A tryptophan is the only aromatic residue at this site on a DUF1508 domain-containing protein from an Actinomycetes bacterium. It belongs to a hydrophobic patch of strand residues beside an arginine-rich helix and tail. The binder is an antibody Fv, and every structure and binding effect described here comes from computation, not measurement.

Target sequence: MRILIDRDSNGHYRWRLVRRTPHGADVLARGVRGYPDERSCQDAAGLVGRASGEAMLIVQRSDGHWQWAISGPDGERLAESPAIFTDAAACGRALEDLRRASNGARTG

Starting Fv: VH: QVQLVQSGAEVKKPGSSVKVSCKASGGTSSNYYFSWVRQAPGQGLEWMGGIRTRYGTANYAQKFQGRVTITADESTSTAYMELSSLRSEDTAVYYCARIYSFAFYALDIWGQGTMVTVSS VL: DIQMTQSPSTLSASVGDRVTITCRASRDTNGLVAWYQQKPGKAPKLLIYLADVLESGVPSRFSGSGSGTEFTLTISSLQPDDFATYYCQQGDPNLHFTFGGGTKVEIK

Structure prediction before any mutation:
């Protein structure tokens, strides 16, 4: 897994977490905020990769579908799933699979 | 590894109150969701309520609304459950447990339990 | 609050038997169902979460399945260590939790 950083139409930097595949890359997570410079974007992506379990949640959208999110220390939303899910368990499993691929152990 | 350590056993008279503590140690986060679950002798598990330590907002099972007060101290990673107007049917083991994340809604770590005996 | 009806309440079985325990919810759980094992004098132990995800360290003879309102815990070949009481549990996005009544698995 690796972090890609792109500049958006407003000149801000955004990050995506990707996994290489034979046909390209799967986007596993994306940052929800734009950052003024590449360094602050890189630091934010690193913080999300070290998020503990209490920062991880699933959210039901107004259309009834589900999306996972990762919250920052101040409650701000830092990351989200690139896809939406028809049920909560599938959404939770996607986040759990990402956590296991990143660390493999639950810690406080 | 995170551990949940509860206060010791208590013997109480009917009509009194009991306050049980639950301290999380060994973790890097100060923002836990603690859940309180009781079990009367020979009976099943019964969820009472819970609290996030950072925000201090408690949720209660309808059955216990008005008799239970759950509080937390983020600085010590400790939650408290106070049950008032005790009756003999409140005799039970009281557990605290943690939700690891709001993506799972499961209690992955449990305290050792605190026996509360209410005797007339 | 969702009500969880667990069956059977008591089950007699021999080592090597396939054991099936069922939990039914009063309404759709979105797959947010967990299973616990409890031995006398001990705190419950998480076995399965998100309906079918095995907790780390739980033997592969344990499995979970189900969706909507009906969920099953299966032990493919019962072992001496598996004589215990099992509970299903549902959580919801409002952080209200409900346990099933439990299933005691006893030696036949």
């Amino acid at each position: 897994m690796r972090i890609l950083i792109d500049r958006d139409s407003n000149g801000h930097y955004r990050w995506r977490l990707v996994r290489r595949t034979p046909h390209g890359a799967d986007v596993l997570a994306r940052g929800v905020r734009g950052y003024p410079d590449e360094r602050s974007c890189q630091d934010a992506a690193g913080l999300v990769g070290r998020a503990s379990g209490e920062a991880m949640l699933i959210v039901q959208r107004s259309d009834g579908h589900w999306q996972w999110a990762i919250s920052g220390p101040d409650g701000e939303r830092l990351a989200e799933s690139p896809a939406i899910f028809t049920d909560a368990a599938a959404c939770g499993r996607a986040l759990e699979d990402l956590r296991r691929a990143s660390n493999g152990a639950r810690t406080g | 590894q995170v551990q949940l350590v509860q206060s010791g056993a208590e013997v109480k008279k009917p009509g009194s109150s009991v306050k049980v503590s639950c301290k999380a140690s060994g973790g890097t986060s100060s923002n836990y969701y603690f859940s309180w679950v009781r079990q009367a002798p020979g009976q099943g598990l019964e969820w009472m309520g819970g609290i996030r330590t950072r925000y201090g907002t408690a949720n209660y099972a309808q059955k216990f609304q008005g008799r239970v007060t759950i509080t937390a101290d983020e600085s010590t990673s400790t939650a408290y459950m106070e049950l008032s107007s005790l009756r003999s049917e409140d005799t039970a083991v009281y557990y605290c447990a943690r939700i690891y994340s709001f993506a799972f809604y499961a209690l992955d770590i449990w305290g050792q339990g605190t026996m509360v005996t209410v005797s007339s | 609050d969702i009500q969880m009806t667990q069956s059977p309440s008591t089950l007699s079985a021999s080592v090597g038997d396939r054991v099936t325990i069922t939990c039914r919810a009063s309404r759709d759980t979105n797959g947010l169902v967990a299973w616990y094992q409890q031995k006398p004098g001990k705190a419950p132990k998480l076995l399965i979460y998100l309906a079918d995800v095995l907790e780390s360290g739980v033997p592969s003879r344990f499995s979970g399945s189900g969706s909507g309102t009906e969920f099953t815990l299966t032990i493919s070949s019962l072992q001496p260590d598996d004589f215990a009481t099992y509970y299903c549990q549902q959580g919801d996005p409002n952080l209200h939790f409900t346990f099933g009544g439990g299933t005691k698995v006893e030696i036949k």

Numbering is sequential along each chain and follows no antibody scheme. Binder residues carry the prefix VH or VL, and unprefixed residues belong to the target.

In the starting model, VH Y100 and VH F102 in CDR-H3 form main-chain hydrogen bonds with E54 and M56, while CDR-H1 meets the terminal G108. VL covers the helix, with VL Y49 hydrogen-bonded to E96 and R100. Salt bridges join VL D52 to R93, and both VH D108 and VL E55 to R106. This design is the first reference, meaning the best design so far, on which each round is built.

Round 1 combines VH A103L and VH F104Y in CDR-H3. Relative to the reference, the pair is predicted to disfavor complex formation. VH A103 lightly contacts M56, L57, I58, G92 and L95, and VH F104 grazes E96 and R106, but the variant cannot be placed reliably on the target. Leucine may crowd the space between strand and helix, although its effect cannot be separated from that of the added hydroxyl.

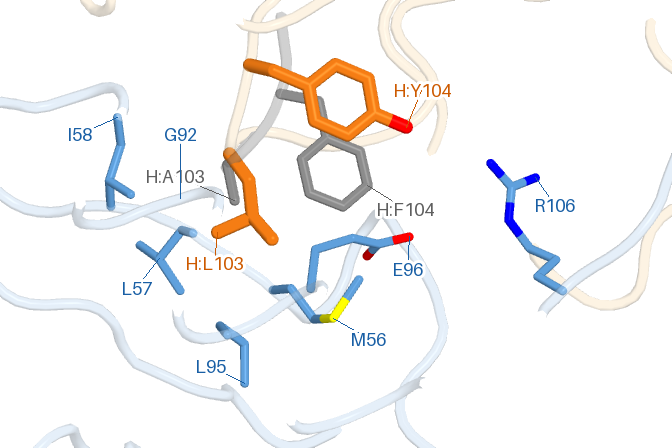
VH A103L and VH F104Y are shown with M56, L57, I58, G92, L95, E96 and R106, with old side chains gray, new ones orange and target residues blue. In every panel, a dashed line is a polar contact in that particular model; the text follows the consensus of the predictions, so the two can differ.

Round 2 introduces VH G27V in CDR-H1. Under this mutation, the interface is expected to become neither stronger nor weaker. Valine, like glycine, only brushes G108. A hydrogen bond to E54 passes from VH S29 to VH N31, and VH R54 loses its bond to the P73 backbone, at no evident net cost. The reference is unchanged.

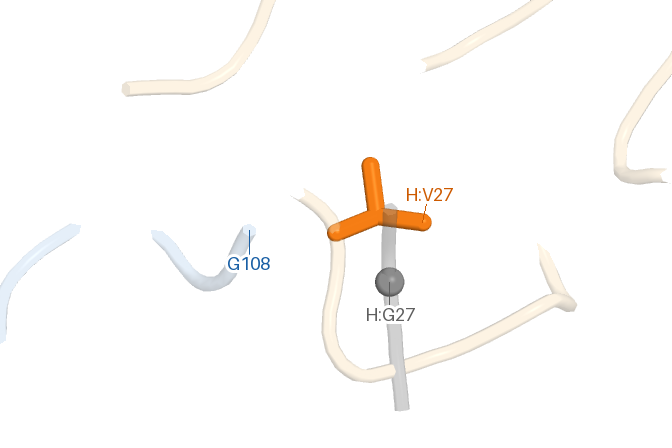
VH G27V is shown beside G108.

Round 3 tests VH A103P. The predicted affinity of this variant, set against the reference, comes out far behind. Alanine sits loosely between the M56 to I58 strand and the helix, whereas proline yields no dependable bound structure. Proline lacks an amide hydrogen and restricts the backbone, so it may disturb the adjacent pairing of VH F102 with M56.

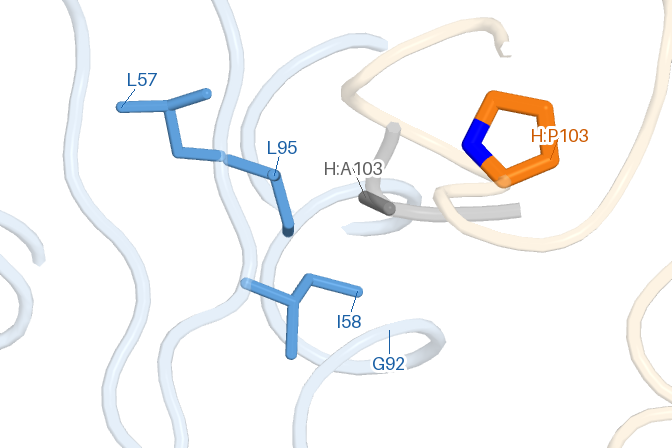
VH A103P is shown with L57, I58, G92 and L95.

In round 4, VH G27L seems in the model to leave complex formation unaffected relative to the reference. Leucine rests against G108, which glycine hardly reaches. A terminal glycine offers little surface to bury, which may be why the closer contact brings no clear benefit. The mutation is not retained.

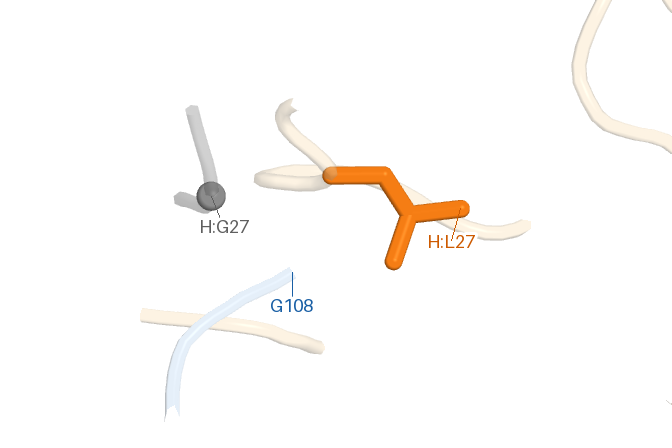
VH G27L is shown beside G108.

Round 5 places VL P93V in CDR-L3. Under this mutation, the interface is predicted to become stronger. Proline packs against W66, and valine keeps that contact while also reaching I58. Its branched, nonpolar side chain plausibly covers more of the hydrophobic patch. The variant becomes the reference.

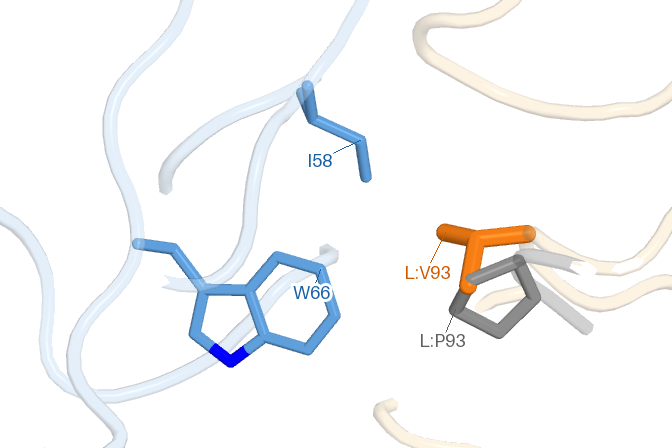
VL P93V is shown with I58 and W66.

Round 6 tests VL L50F in CDR-L2. The computed affinity of the variant falls far behind that of the reference. Leucine lies against the helix at A89, G92 and R93, and with phenylalanine no convincing binding arrangement emerges. The small alanine and glycine let the helix approach closely, probably leaving too little room for a rigid ring.

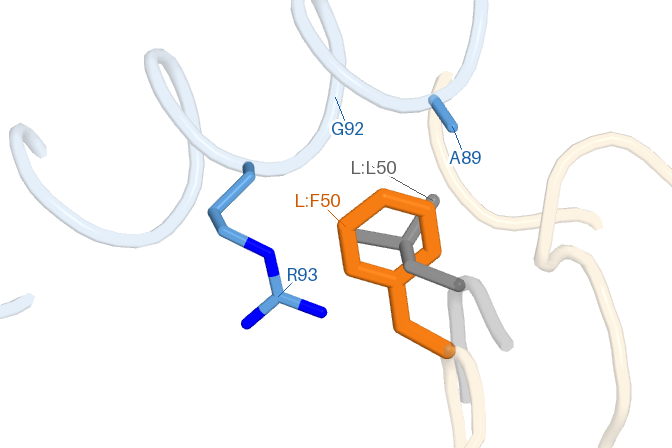
VL L50F is shown with A89, G92 and R93.

Round 7 applies VH A103P to the design carrying VL V93. Relative to the reference, it is predicted to disfavor complex formation strongly. The light contacts of alanine with strand and helix again give way to an uncertain placement of the Fv. Better packing in CDR-L3 apparently cannot offset a constrained CDR-H3 backbone.

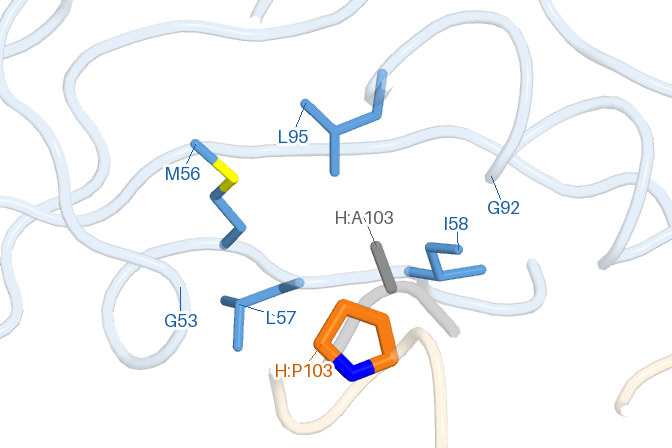
VH A103P is shown with G53, M56, L57, I58, G92 and L95.

Round 8 introduces VH I99L in CDR-H3, under which the modelled interface becomes stronger. Neither isomer makes lasting contact with the target. Further along the loop, however, VH A103 settles onto M56 and L57 and VH F104 onto E96, while VH Y100 loses its packing against R99. The effect is probably indirect, with the altered branching reseating the loop. The mutation is carried forward.

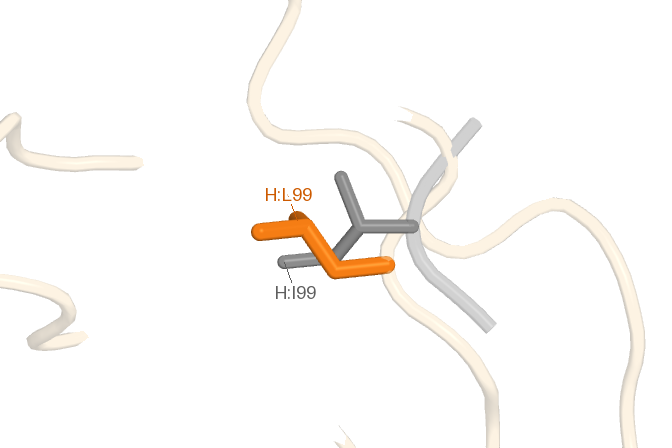
VH I99L is shown, with no target residue near enough to be drawn.

Round 9 tests VL L50T. Set against the reference, its predicted affinity comes out far behind. Threonine preserves the contact with A89 and the backbone hydrogen bond to R93, but gives up leucine's packing against G92 and R93. Hydrogen bonds from VL Y49 to E96 and from the VL L54 backbone to R100 also disappear. Together with round 6, this suggests a closely fitted space that threonine underfills and phenylalanine overfills.

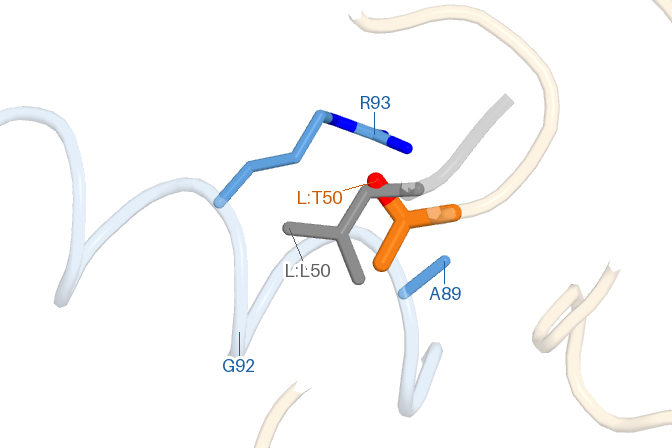
VL L50T is shown with A89, G92 and R93.

In round 10, VL V93E is computed to disfavor complex formation relative to the reference. Glutamate stays against W66 but loses valine's contact with I58, and VH A103 eases off M56. New hydrogen bonds from VH S29 and VH Y32 to G108 do not compensate. Of proline, valine and glutamate, only valine packs against I58, and a carboxylate is probably costly to desolvate on this patch.

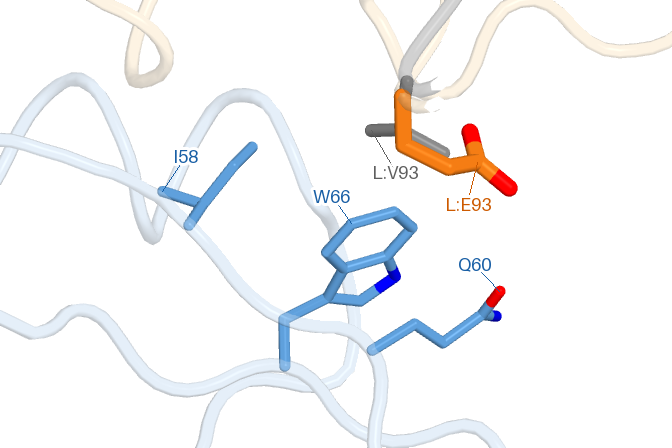
VL V93E is shown with I58, Q60 and W66.

Round 11 places VL N30Q in CDR-L1. Under this mutation, the interface is expected to strengthen. Asparagine contacts A88 and pairs with A89 through its main chain. Glutamine keeps these interactions, adds packing against W66 and D87, and gains hydrogen bonds to W66 and the A88 backbone. The extra methylene seems to bring the amide within reach of the tryptophan. CDR-H1 also gains hydrogen bonds to G108, and the variant becomes the reference.

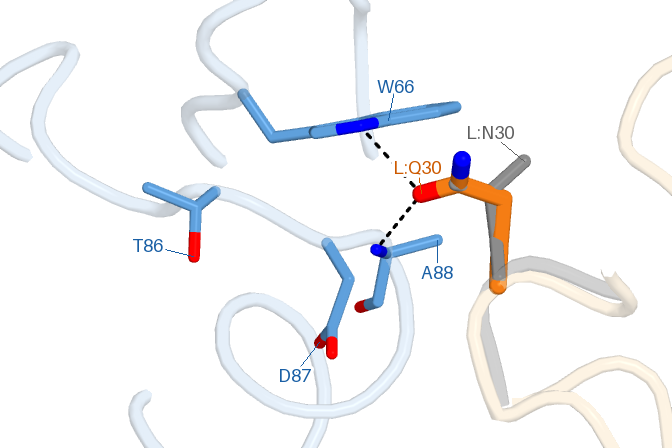
VL N30Q is shown with W66, T86, D87 and A88.

Round 12 tests VL H96Y in CDR-L3. Its predicted affinity comes out about even with that of the reference. Neither ring engages the target consistently. Elsewhere, VH Y100 trades packing against M56 for R99, and VH V2 and VH T28 lose contacts with G108, with no clear overall effect. Histidine is kept.

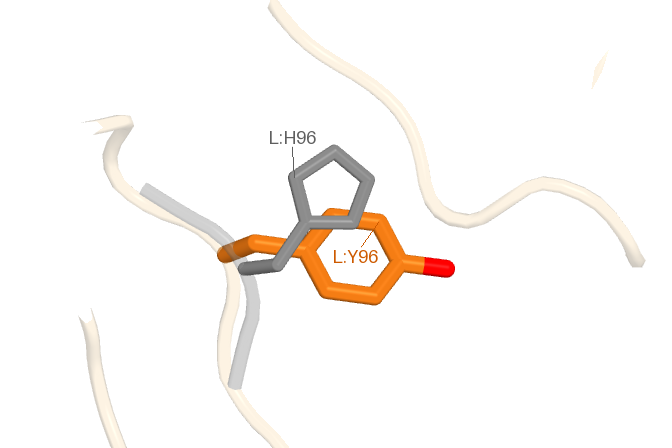
VL H96Y is shown, with no target residue in drawing range.

Round 13 combines VH T53P in CDR-H2 with VH Y105F in CDR-H3. Relative to the reference, the pair is predicted to favor complex formation. VH position 53 has no persistent target contact before or after, and phenylalanine lies against I58 as tyrosine does. VH R52 and VH Y100 gain hydrogen bonds to the backbones of E54 and G53, respectively, and VH F104 meets R106. Meanwhile, VH Y100 loses a bond to R99, and both it and VH A103 loosen from M56. Removing a hydroxyl may suit the nonpolar I58, and proline may stiffen CDR-H2, but neither can be credited alone. Both are carried forward.

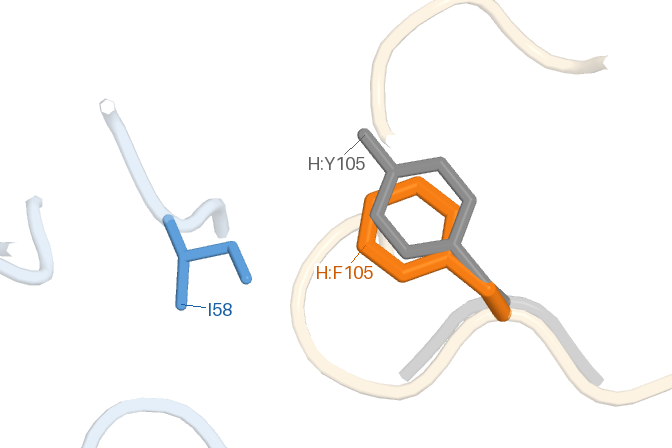
VH Y105F is shown beside I58.

Round 14 introduces VL D52W in CDR-L2, under which the computed interface becomes neither stronger nor weaker. The salt bridge to R93 is replaced by packing of the indole against the same arginine. VL L32 gains contact with A89, while VH Y32 loses its hydrogen bond to G108. Aromatic packing seems roughly to repay the lost charge pairing, and aspartate stays in the reference.

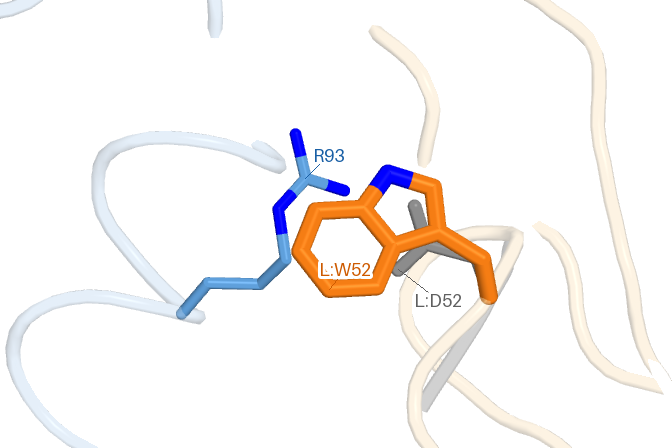
VL D52W is shown beside R93.

Round 15 tests VL G31F in CDR-L1. The modelled affinity of the variant trails the reference by a wide margin. Glycine only skims A89, whereas phenylalanine presses against D87 and A89. The hydrogen bond from VH Y100 to G53 and the contact of VH F104 with R106 are lost. The added packing does not explain the result, but the ring may wedge against the start of the helix, or the loop may need glycine's flexibility.

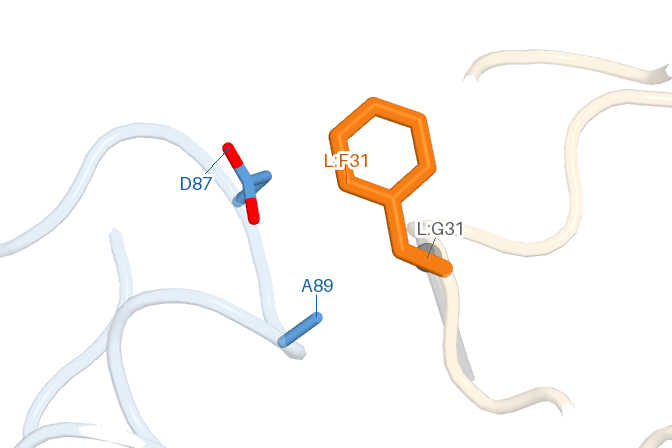
VL G31F is shown with D87 and A89.

In round 16, VH S101G in CDR-H3 is predicted to leave complex formation essentially unaffected relative to the reference. Serine packs against G53, while glycine makes only glancing contact with G53, E54 and M56. VH A103 gains packing and a main-chain hydrogen bond with M56, VH Y100 switches a hydrogen bond from G53 to R99, and VH F104 slips from R106. These changes appear to cancel, and serine is kept.

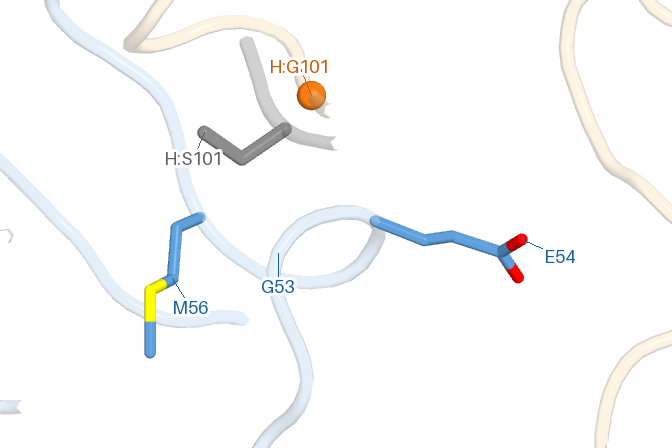
VH S101G is shown with G53, E54 and M56.

Round 17 introduces VL Q30E. Under this mutation, the interface is expected to become weaker. Glutamate retains the packing against W66 and A88 and the bonds to the A88 and A89 backbone, but loses the hydrogen bond to W66 and the contact with D87. CDR-H3 gains packing against M56 while giving up contacts with G53 and R106. Since the two side chains are similar in shape, the likely cause is the replacement of a neutral amide by a negative charge near D87.

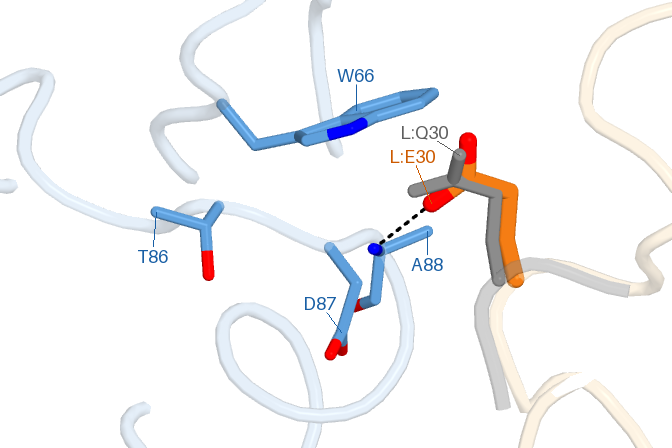
VL Q30E is shown with W66, T86, D87 and A88.

The best design overall is that of round 13, which carries VH T53P, VH I99L, VH Y105F, VL N30Q and VL P93V. It is predicted to bind far better than the starting Fv, and its interface is modelled with confidence.

Final Fv: VH: QVQLVQSGAEVKKPGSSVKVSCKASGGTSSNYYFSWVRQAPGQGLEWMGGIRPRYGTANYAQKFQGRVTITADESTSTAYMELSSLRSEDTAVYYCARLYSFAFFALDIWGQGTMVTVSS VL: DIQMTQSPSTLSASVGDRVTITCRASRDTQGLVAWYQQKPGKAPKLLIYLADVLESGVPSRFSGSGSGTEFTLTISSLQPDDFATYYCQQGDVNLHFTFGGGTKVEIK

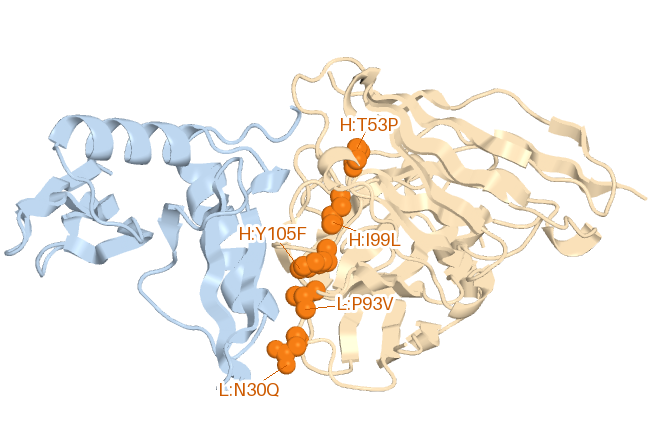
The final complex is shown with the target in pale blue, the binder in pale orange and the side chains that differ from the start as orange spheres.

For this target, the predictions favor nonpolar cover over I58 and W66, supplied by VL V93 with VH F105 beside I58, and a neutral amide at VL position 30 long enough to hydrogen-bond to W66. They favor a CDR-H3 that pairs its backbone with E54, M56 and I58 through VH Y100 and VH F102, supported by leucine at VH position 99 and with alanine kept at VH position 103. On the helix, a medium-sized aliphatic side chain at VL position 50 fares best. The hydrogen bonds of VL Y49 and the salt bridges from VH D108 and VL E55 to R106 are present at both start and finish, although no round tests them. R93 accepts either aspartate or tryptophan at VL position 52, and added bulk at VH position 27 offers no clear gain.

The predictions argue against proline at VH position 103, a bulky ring in place of VL G31 or VL L50, a short polar residue in place of VL L50, and glutamate at VL positions 30 and 93, where the Fv meets the tryptophan.